# Reading a nanobody interface with a DUF4926 protein

The starting design is a 119-residue nanobody modelled against a DUF4926 domain-containing protein, whose sequence here may cover just one domain. All structures and outcomes below are computed predictions, untested by experiment.

Target: MSALNNLINKRVIATIEGDDKTYDIIGTVINVDVNDYYFYEKGESIFITVTINPENELPEEIDVEELQNIPLENIRKA

Starting binder: QVQLAETGGGLVQPGGARTLSCAASESVSRFLILGWYRQAPGKPRELVAEIFRNGITVYGDSLKGRFTISRDNAANTVNLQMNNLAPEDTALYYCNAKRVKLLKFYDYWGQGTQVTVSS

Folding the sequences together gives this model.
């Protein structure tokens, strides 16, 4: 999907969903994935996620090595 | 802990129709994907239908347009309308919900409701 690759290197705001609140993280898109879940067995679903490189220090609750698995719908232009 | 409860199964005659409903213990708006899967004896579990939070739907290849998935935010359910049922539709039907929370995927399953198509 070439239109999706146009997101690479764009500055975005990503909304990350937690238990009780959401976090808005500003960053640069570094990858776009068309994903199958490993738990799909047949009739696989495809959804699109984004990986970003954040501009700022992350909230402590976001304890990950890489900001991946962000649903495309949670991305907007910064 | 998310709970999913299926209802609407049972015995139906060939050519008949049936609506399955799945009630969630959390708001259905929190899930990225809600769906229905089915498994007949001796066969692998297969996708029946999914509805994404943004409204996009995906259907399994073998359904030939006979099934419709919908989400009812007011009732907090995801529903599967099944039409023109045939014996090959006999299966245990499972509700499924997928969520991304703190950049991690979560996958929840109901216990299933049996649909049996026979004369």
């Amino acid at each position: 999907m070439s239109a999706l690759n146009n997101l690479i290197n764009k500055r975005v705001i990503a909304t990350i969903e937690g238990d009780d609140k959401t976090y808005d993280i500003i960053g640069t898109v570094i990858n776009v994935d068309v994903n199958d879940y490993y738990f799909y067995e047949k009739g696989e679903s495809i959804f699109i996620t984004v990986t970003i490189n954040p501009e700022n220090e992350l909230p402590e609750e976001i304890d990950v090595e890489e900001l991946q698995n962000i649903p495309l719908e949670n991305i907007r232009k910064a | 802990q998310v709970q999913l409860a299926e209802t609407g199964g049972g015995l139906v005659q060939p050519g008949g129709a049936r609506t399955l409903s799945c009630a969630a213990s959390e708001s259905v708006s929190r899930f990225l994907i809600l769906g229905w899967y089915r498994q007949a004896p001796g066969k692998p579990r297969e996708l029946v239908a999914e509805i994404f939070r943004n409204g996009i739907t995906v259907y399994g290849d073998s359904l030939k347009g006979r099934f419709t998935i919908s989400r009812d935010n007011a009732a907090n359910t995801v529903n599967l309308q099944m039409n023109n049922l045939a014996p090959e539709d006999t299966a245990l039907y499972y509700c499924n919900a997928k969520r991304v929370k703190l950049l991690k995927f979560y996958d929840y399953w109901g216990q299933g409701t049996q649909v049996t198509v026979s004369s």

Numbering runs sequentially along each chain and follows no antibody scheme. The binder's CDR3 lies across target loops around G18 and N69 and reaches target F47. CDR1 touches target F47 and P71, CDR2 meets target E17, S45 and E73, and the framework rests on target Y40.

Every change is in the binder, and each design is compared with the parent sequence, the best so far.

## Design 1

Problem: What is the expected effect of L32S, K101Y and F105L on binding?

Solution: It is likely much impaired, and no reliable pose emerges. In the parent, L32 (CDR1) packs on target F47 and P71, while in CDR3, K101 pairs with target D19 and F105 contacts target Y37, F47 and N69. Losing nonpolar surface and a salt bridge together may explain the drop.

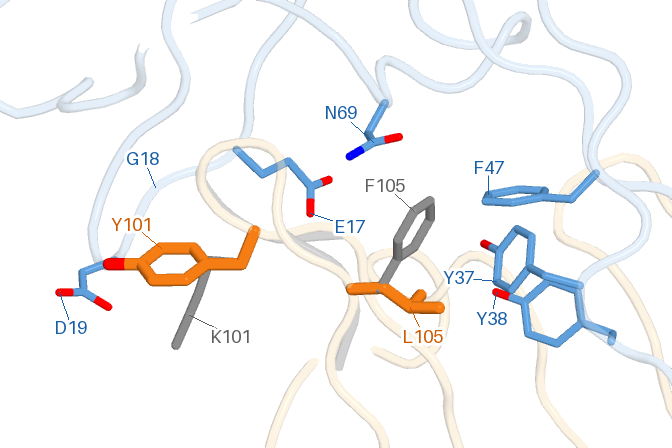
K101Y and F105L near target D19, Y37 and F47, with old side chains gray, new ones orange and target residues blue. Only one of the repeated predictions is pictured each time, with dashes for its possible hydrogen bonds; some don't hold up in repeat predictions, and the text doesn't count them.

## Design 2

Problem: Are V28I and I56P predicted to help, hurt or be neutral?

Solution: They help in the model, and this becomes the parent sequence. Neither position 28 (CDR1) nor 56 (CDR2) touches the target steadily, before or after. Binder R53 stops packing on target E73, and binder D107 on target F39. The contacts do not explain the gain, though proline might stiffen CDR2.

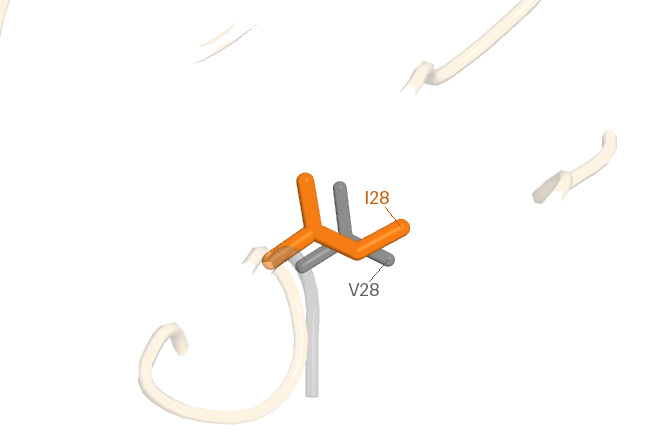
V28I, with no target residue close enough to draw.

## Design 3

Problem: Is predicted binding tighter or looser after R53D and L102I?

Solution: Much looser in the model, with no dependable pose. R53 forms salt bridges with target E17 and E73, which aspartate would probably repel. L102 (CDR3) hydrogen-bonds backbone to backbone with target E17 and packs on target G18, an arrangement that isoleucine's earlier branching might disturb.

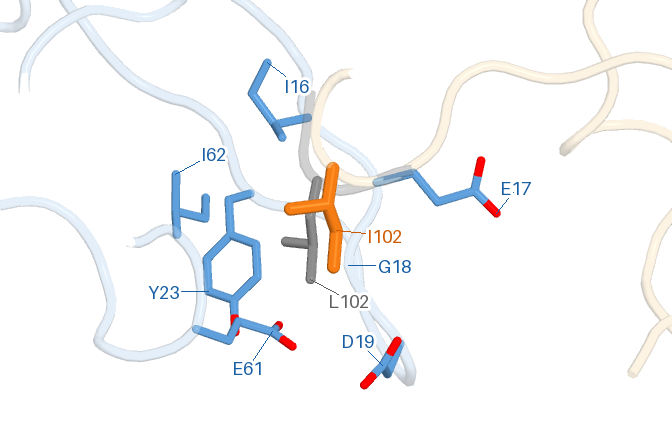
L102I near target E17, G18 and Y23.

## Design 4

Problem: If the binder carried V100W and F105Q, would predicted binding strengthen?

Solution: No, it is expected to weaken sharply, and the pose is uncertain. V100 (CDR3) rests on target P71, where tryptophan may be too bulky. Glutamine at 105 removes the ring that lies against target Y37 and F47.

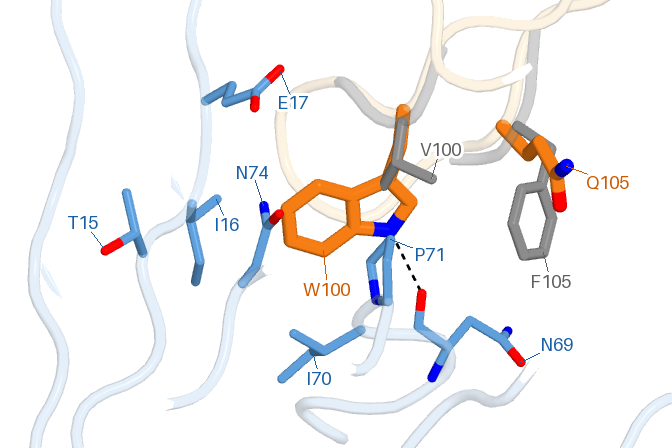
V100W and F105Q near target N69, I70 and P71.

## Design 5

Problem: Are F52N, L102H and L103Q likely to hurt the interaction?

Solution: Yes, they likely hurt it badly, leaving no convincing pose. F52 (CDR2) only grazes target I46 and F47. L102 sits on target G18, and L103 (CDR3) against target I16, V64, L67 and I70, with a backbone hydrogen bond to target N69. Polar side chains may be costly to bury here, but their separate effects are unknown.

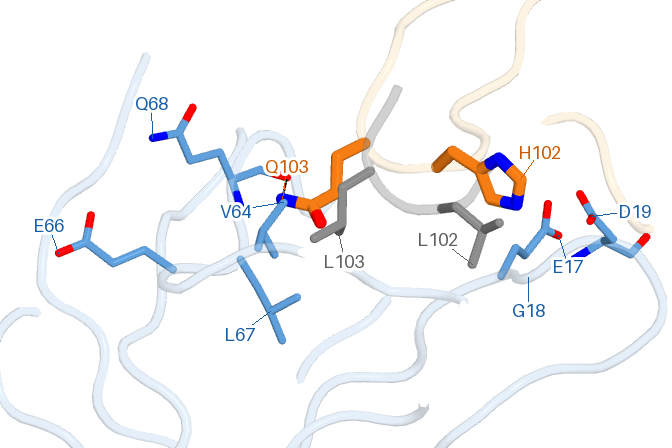
L103Q and L102H near target E17, G18, V64 and L67.

## Design 6

Problem: Is the binder with L103W and F105L predicted to be weaker or stronger?

Solution: Much weaker by prediction, with no settled pose. Both changes stay hydrophobic, so shape may be the issue. Tryptophan could crowd target V64 and L67, while leucine lacks the flat face F105 offers target Y37 and F47.

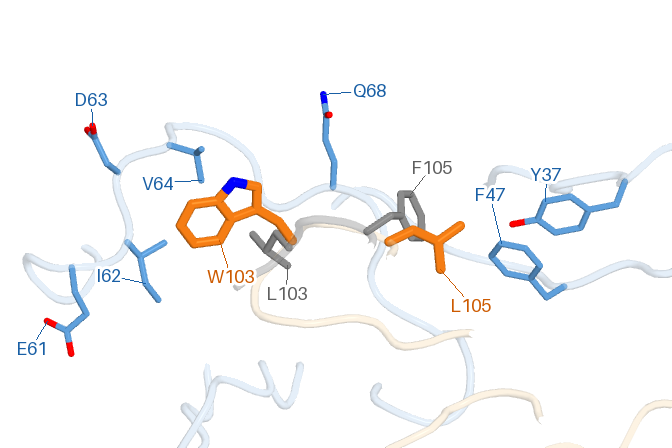
L103W and F105L near target Y37, F47, V64 and Q68.

## Design 7

Problem: How are F52G, K98R and L102R expected to affect binding?

Solution: It is likely greatly impaired, and the model finds no firm placement. F52 touches the target lightly, and K98 (CDR3) has no steady contact in this parent. L102 is the most engaged, so a long, charged arginine beside target G18 is a plausible cause.

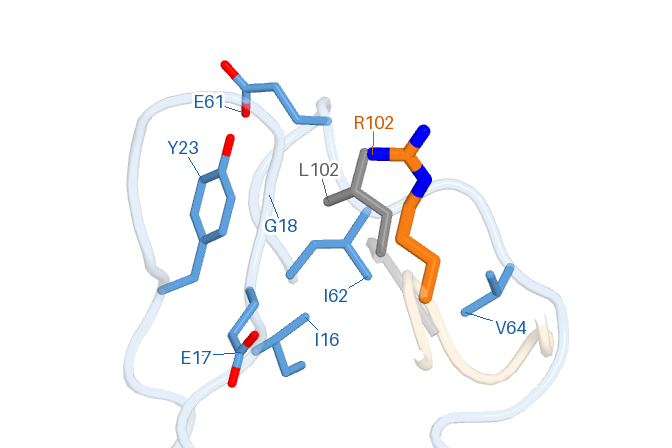
L102R laid onto the earlier design's pose, near target E17, G18 and Y23.

## Design 8

Problem: Do R53Y, F105Y and D107N help, hurt or do nothing in the prediction?

Solution: They are predicted to hurt greatly, and no clear pose results. Tyrosine at 53 cannot form salt bridges with target E17 and E73. At 105 it keeps the ring but adds a hydroxyl near target F47, at an unknown cost. D107 (CDR3) has no steady contact to lose.

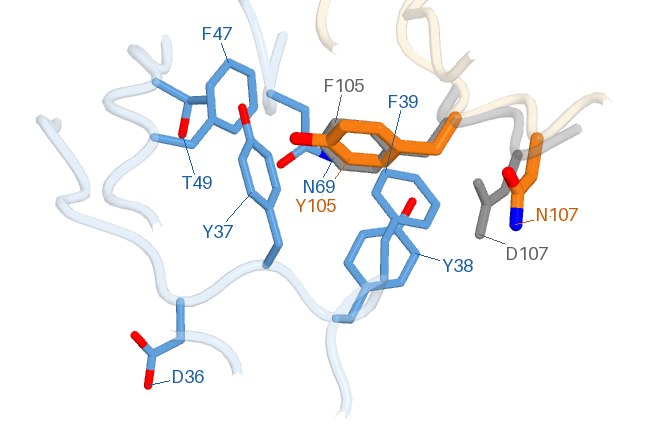
F105Y and D107N near target Y37, F39 and F47.

## Design 9

Problem: Should tighter or looser binding be expected after R30L, R53F and N54D?

Solution: Far looser binding is expected, without a trustworthy pose. R30 (CDR1) brushes target E17, D19 and D20, R53 pairs with target E17 and E73, and N54 (CDR2) skims target E73. Every change makes the binder more negative, which probably suits this acidic surface poorly.

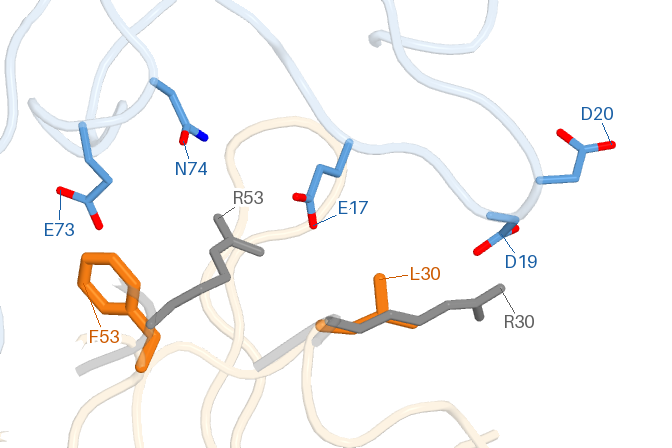
R53F and R30L near target E17, D19, D20 and E73.

## Design 10

Problem: Would R53Q and R99M make predicted binding stronger?

Solution: No, it weakens greatly in the model. Neutral Q53 loses the salt bridges and merely grazes target E73 and N74. M99 (CDR3) loses arginine's hydrogen bond to the backbone of target G18. Binder R30 now pairs with target E17, and binder L32 and N54 pack on target E73, apparently without making up the loss.

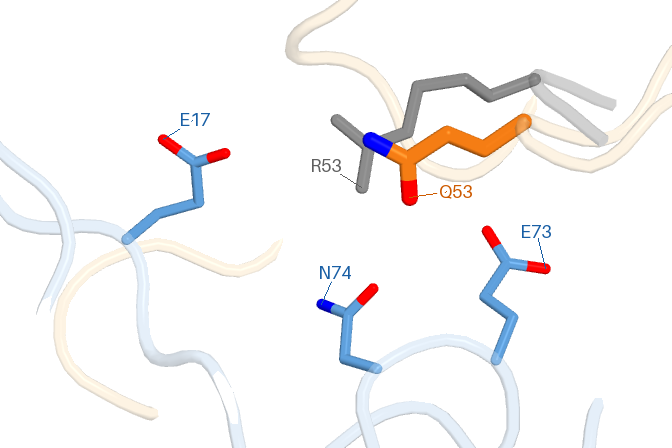
R53Q near target E17, E73 and N74.

## Design 11

Problem: Are R53T and L102N expected to harm the interaction?

Solution: Yes, the predicted harm is large, and the pose is unresolved. Threonine is short and uncharged, so it cannot replace arginine between target E17 and E73. Asparagine at 102 could keep the backbone hydrogen bond, but offers target G18 less nonpolar surface.

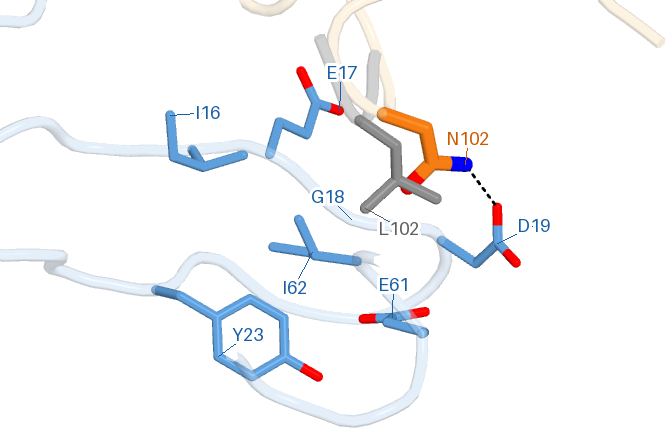
L102N near target E17, G18 and Y23.

## Design 12

Problem: Weaker or stronger in the model: the binder with F52W, N54S and F105T?

Solution: Much weaker, as modelled. W52 packs on target I46 and F47, which phenylalanine only grazed, and S54 skims target E73 as asparagine did. T105 touches target Y38 but loses target Y37, F47 and N69. That loss may outweigh the added packing at 52.

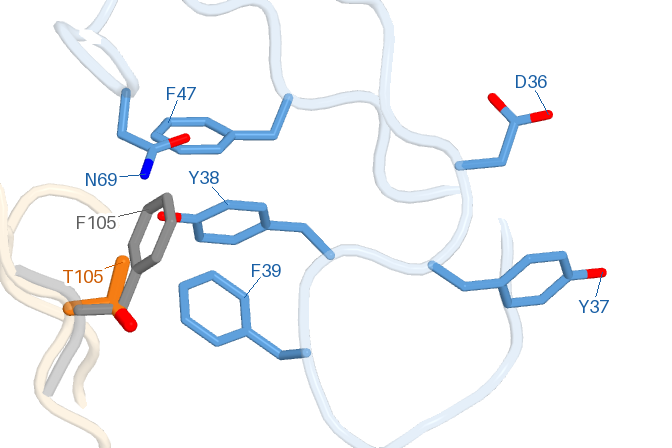
F105T near target Y37, Y38, F47 and N69.

## Design 13

Problem: What binding outcome is expected from R99V and L103H?

Solution: Binding is likely much impaired, with no credible pose. Valine's side chain cannot replace the R99 hydrogen bond to target G18. Histidine puts a rigid, polar ring where leucine meets target V64, L67 and I70, and may fit poorly.

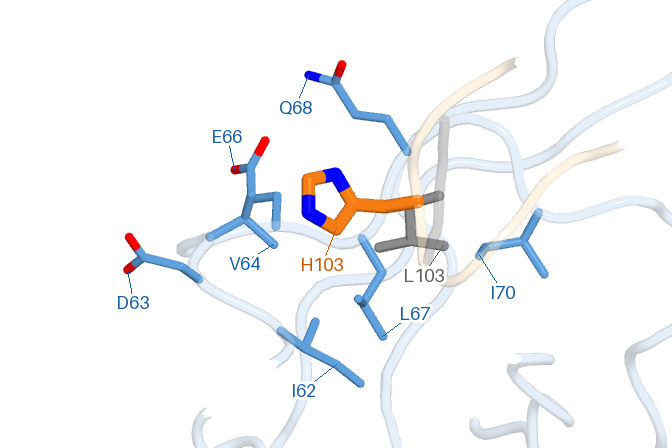
L103H near target V64, L67 and I70.

## Design 14

Problem: Would L32F, V100N and L103G be predicted to help, hurt or be neutral?

Solution: They are predicted to help, and join V28I and I56P in the parent sequence. F32 keeps the packing on target F47 and P71. N100 still touches target P71 and adds hydrogen bonds to the backbone of target Q68 and N69. G103 gives up leucine's contacts but bonds backbone to backbone with target Q68.

At target D19, binder R30 gains packing and a hydrogen bond to the backbone, while binder E26 brings a like charge close. Binder K101 stops packing on target G18 and D19. Glycine may let CDR3 settle against the target's main chain, though no single change can be credited.

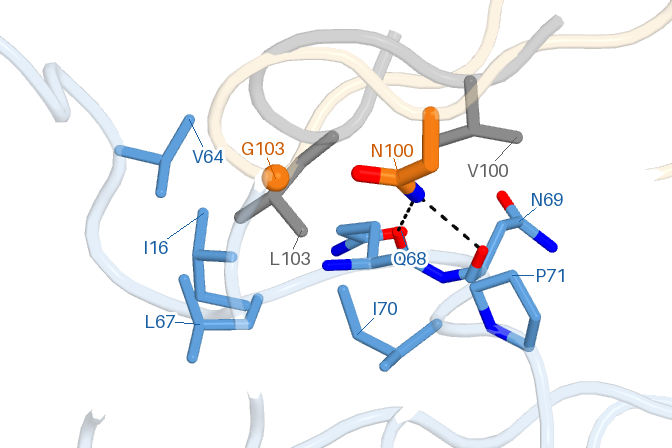
L103G and V100N near target Q68, N69 and P71.

## Design 15

Problem: Does predicted binding tighten or loosen after I33V and F105T?

Solution: It loosens greatly in the model, and the pose becomes unreliable. I33 (CDR1) packs on target F47, and F105 now on target F47 and N69. Both replacements are smaller, probably leaving target F47 poorly covered.

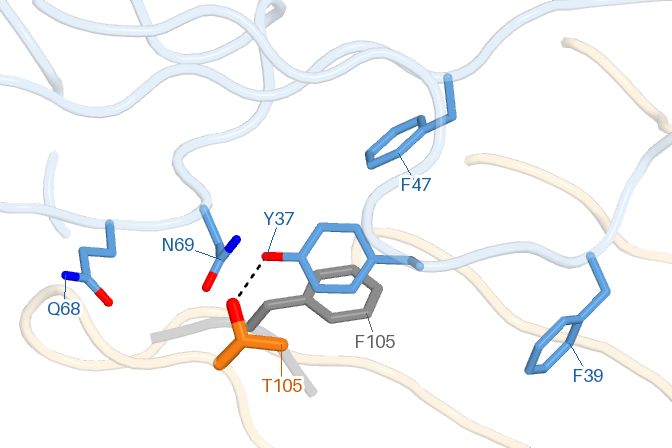
F105T near target Y37, F47 and N69.

## Design 16

Problem: If the binder carried L102K and G103R, would stronger binding be expected?

Solution: No, much weaker binding is expected, with no well-defined pose. L102 now packs on target Y23 as well as G18, and these positions make backbone hydrogen bonds with target E17 and Q68. Long, charged side chains may disrupt that close fit despite the acidic surroundings.

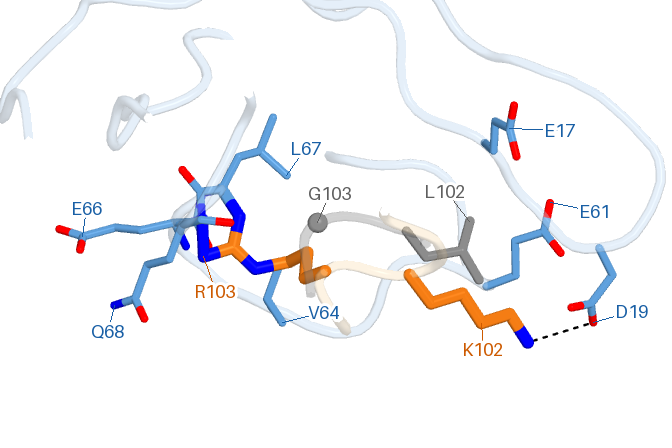
L102K and G103R near target E17, V64 and Q68.

## Design 17

Problem: Are R53N and N100Y likely to damage the interaction?

Solution: Yes, likely severely, and no pose is convincing. R53N removes the charge facing target E17 and E73. N100Y swaps the small amide that bonds to the backbone of target Q68 and N69 for a ring that may not fit.

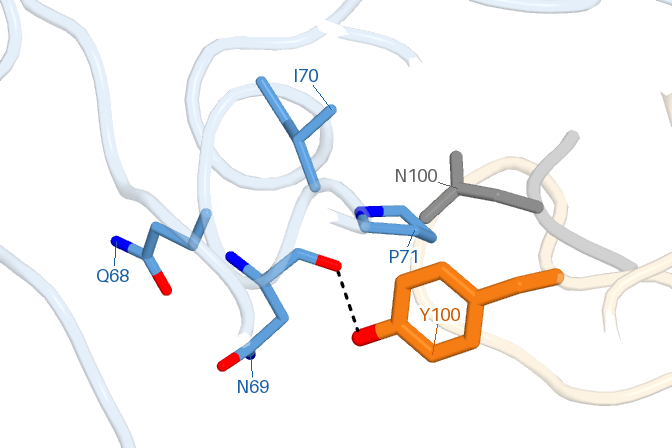
N100Y near target Q68, N69 and P71.

## Design 18

Problem: Is the binder with R53N and N100H modelled as weaker or stronger?

Solution: Far weaker in the model, again without a reliable pose. Histidine can hydrogen-bond, but may not match asparagine's geometry at target Q68 and N69. Because this design and the previous one share R53N, the lost salt bridges could explain both.

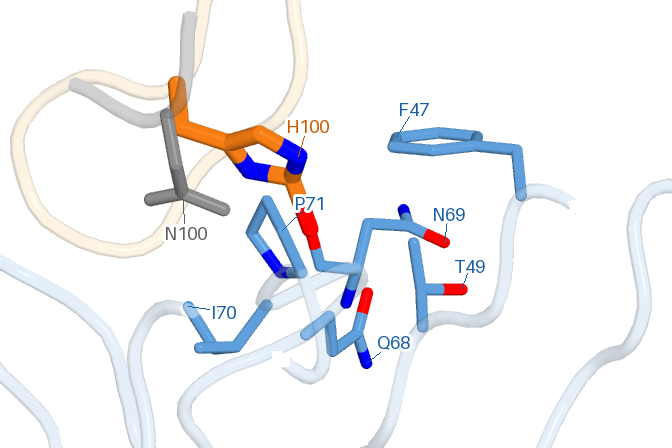
N100H near target Q68, N69 and P71.

## What this target wants from a binder

The best overall is design 14, carrying V28I, L32F, I56P, V100N and L103G. It is predicted to bind far better than the start, with moderate confidence in the interface.

Final binder: QVQLAETGGGLVQPGGARTLSCAASESISRFFILGWYRQAPGKPRELVAEIFRNGPTVYGDSLKGRFTISRDNAANTVNLQMNNLAPEDTALYYCNAKRNKLGKFYDYWGQGTQVTVSS

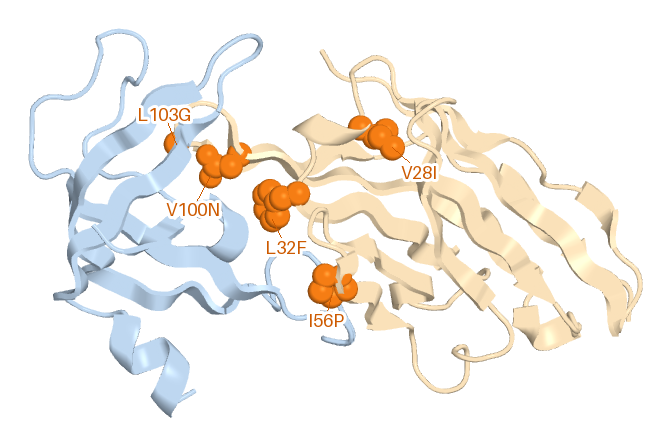
The final complex, with target pale blue, binder pale orange and side chains that differ from the start as orange spheres.

Since changes always come in groups, lessons about single positions are inferences. The predictions favor positive charge toward the target's acidic patch: binder R53 at target E17 and E73, and binder R30, R99 and K101 around target D19. They favor nonpolar cover for target F47 from binder F32, I33 and F105. In CDR3, they favor leucine at 102 against target G18 and Y23, with asparagine at 100 and glycine at 103 bonding to the target's backbone around Q68.

The predictions argue against replacing binder R53, R99, L102 or F105, even with similar residues, and against rings at binder position 100 or side chains bulkier or more polar than leucine at 103.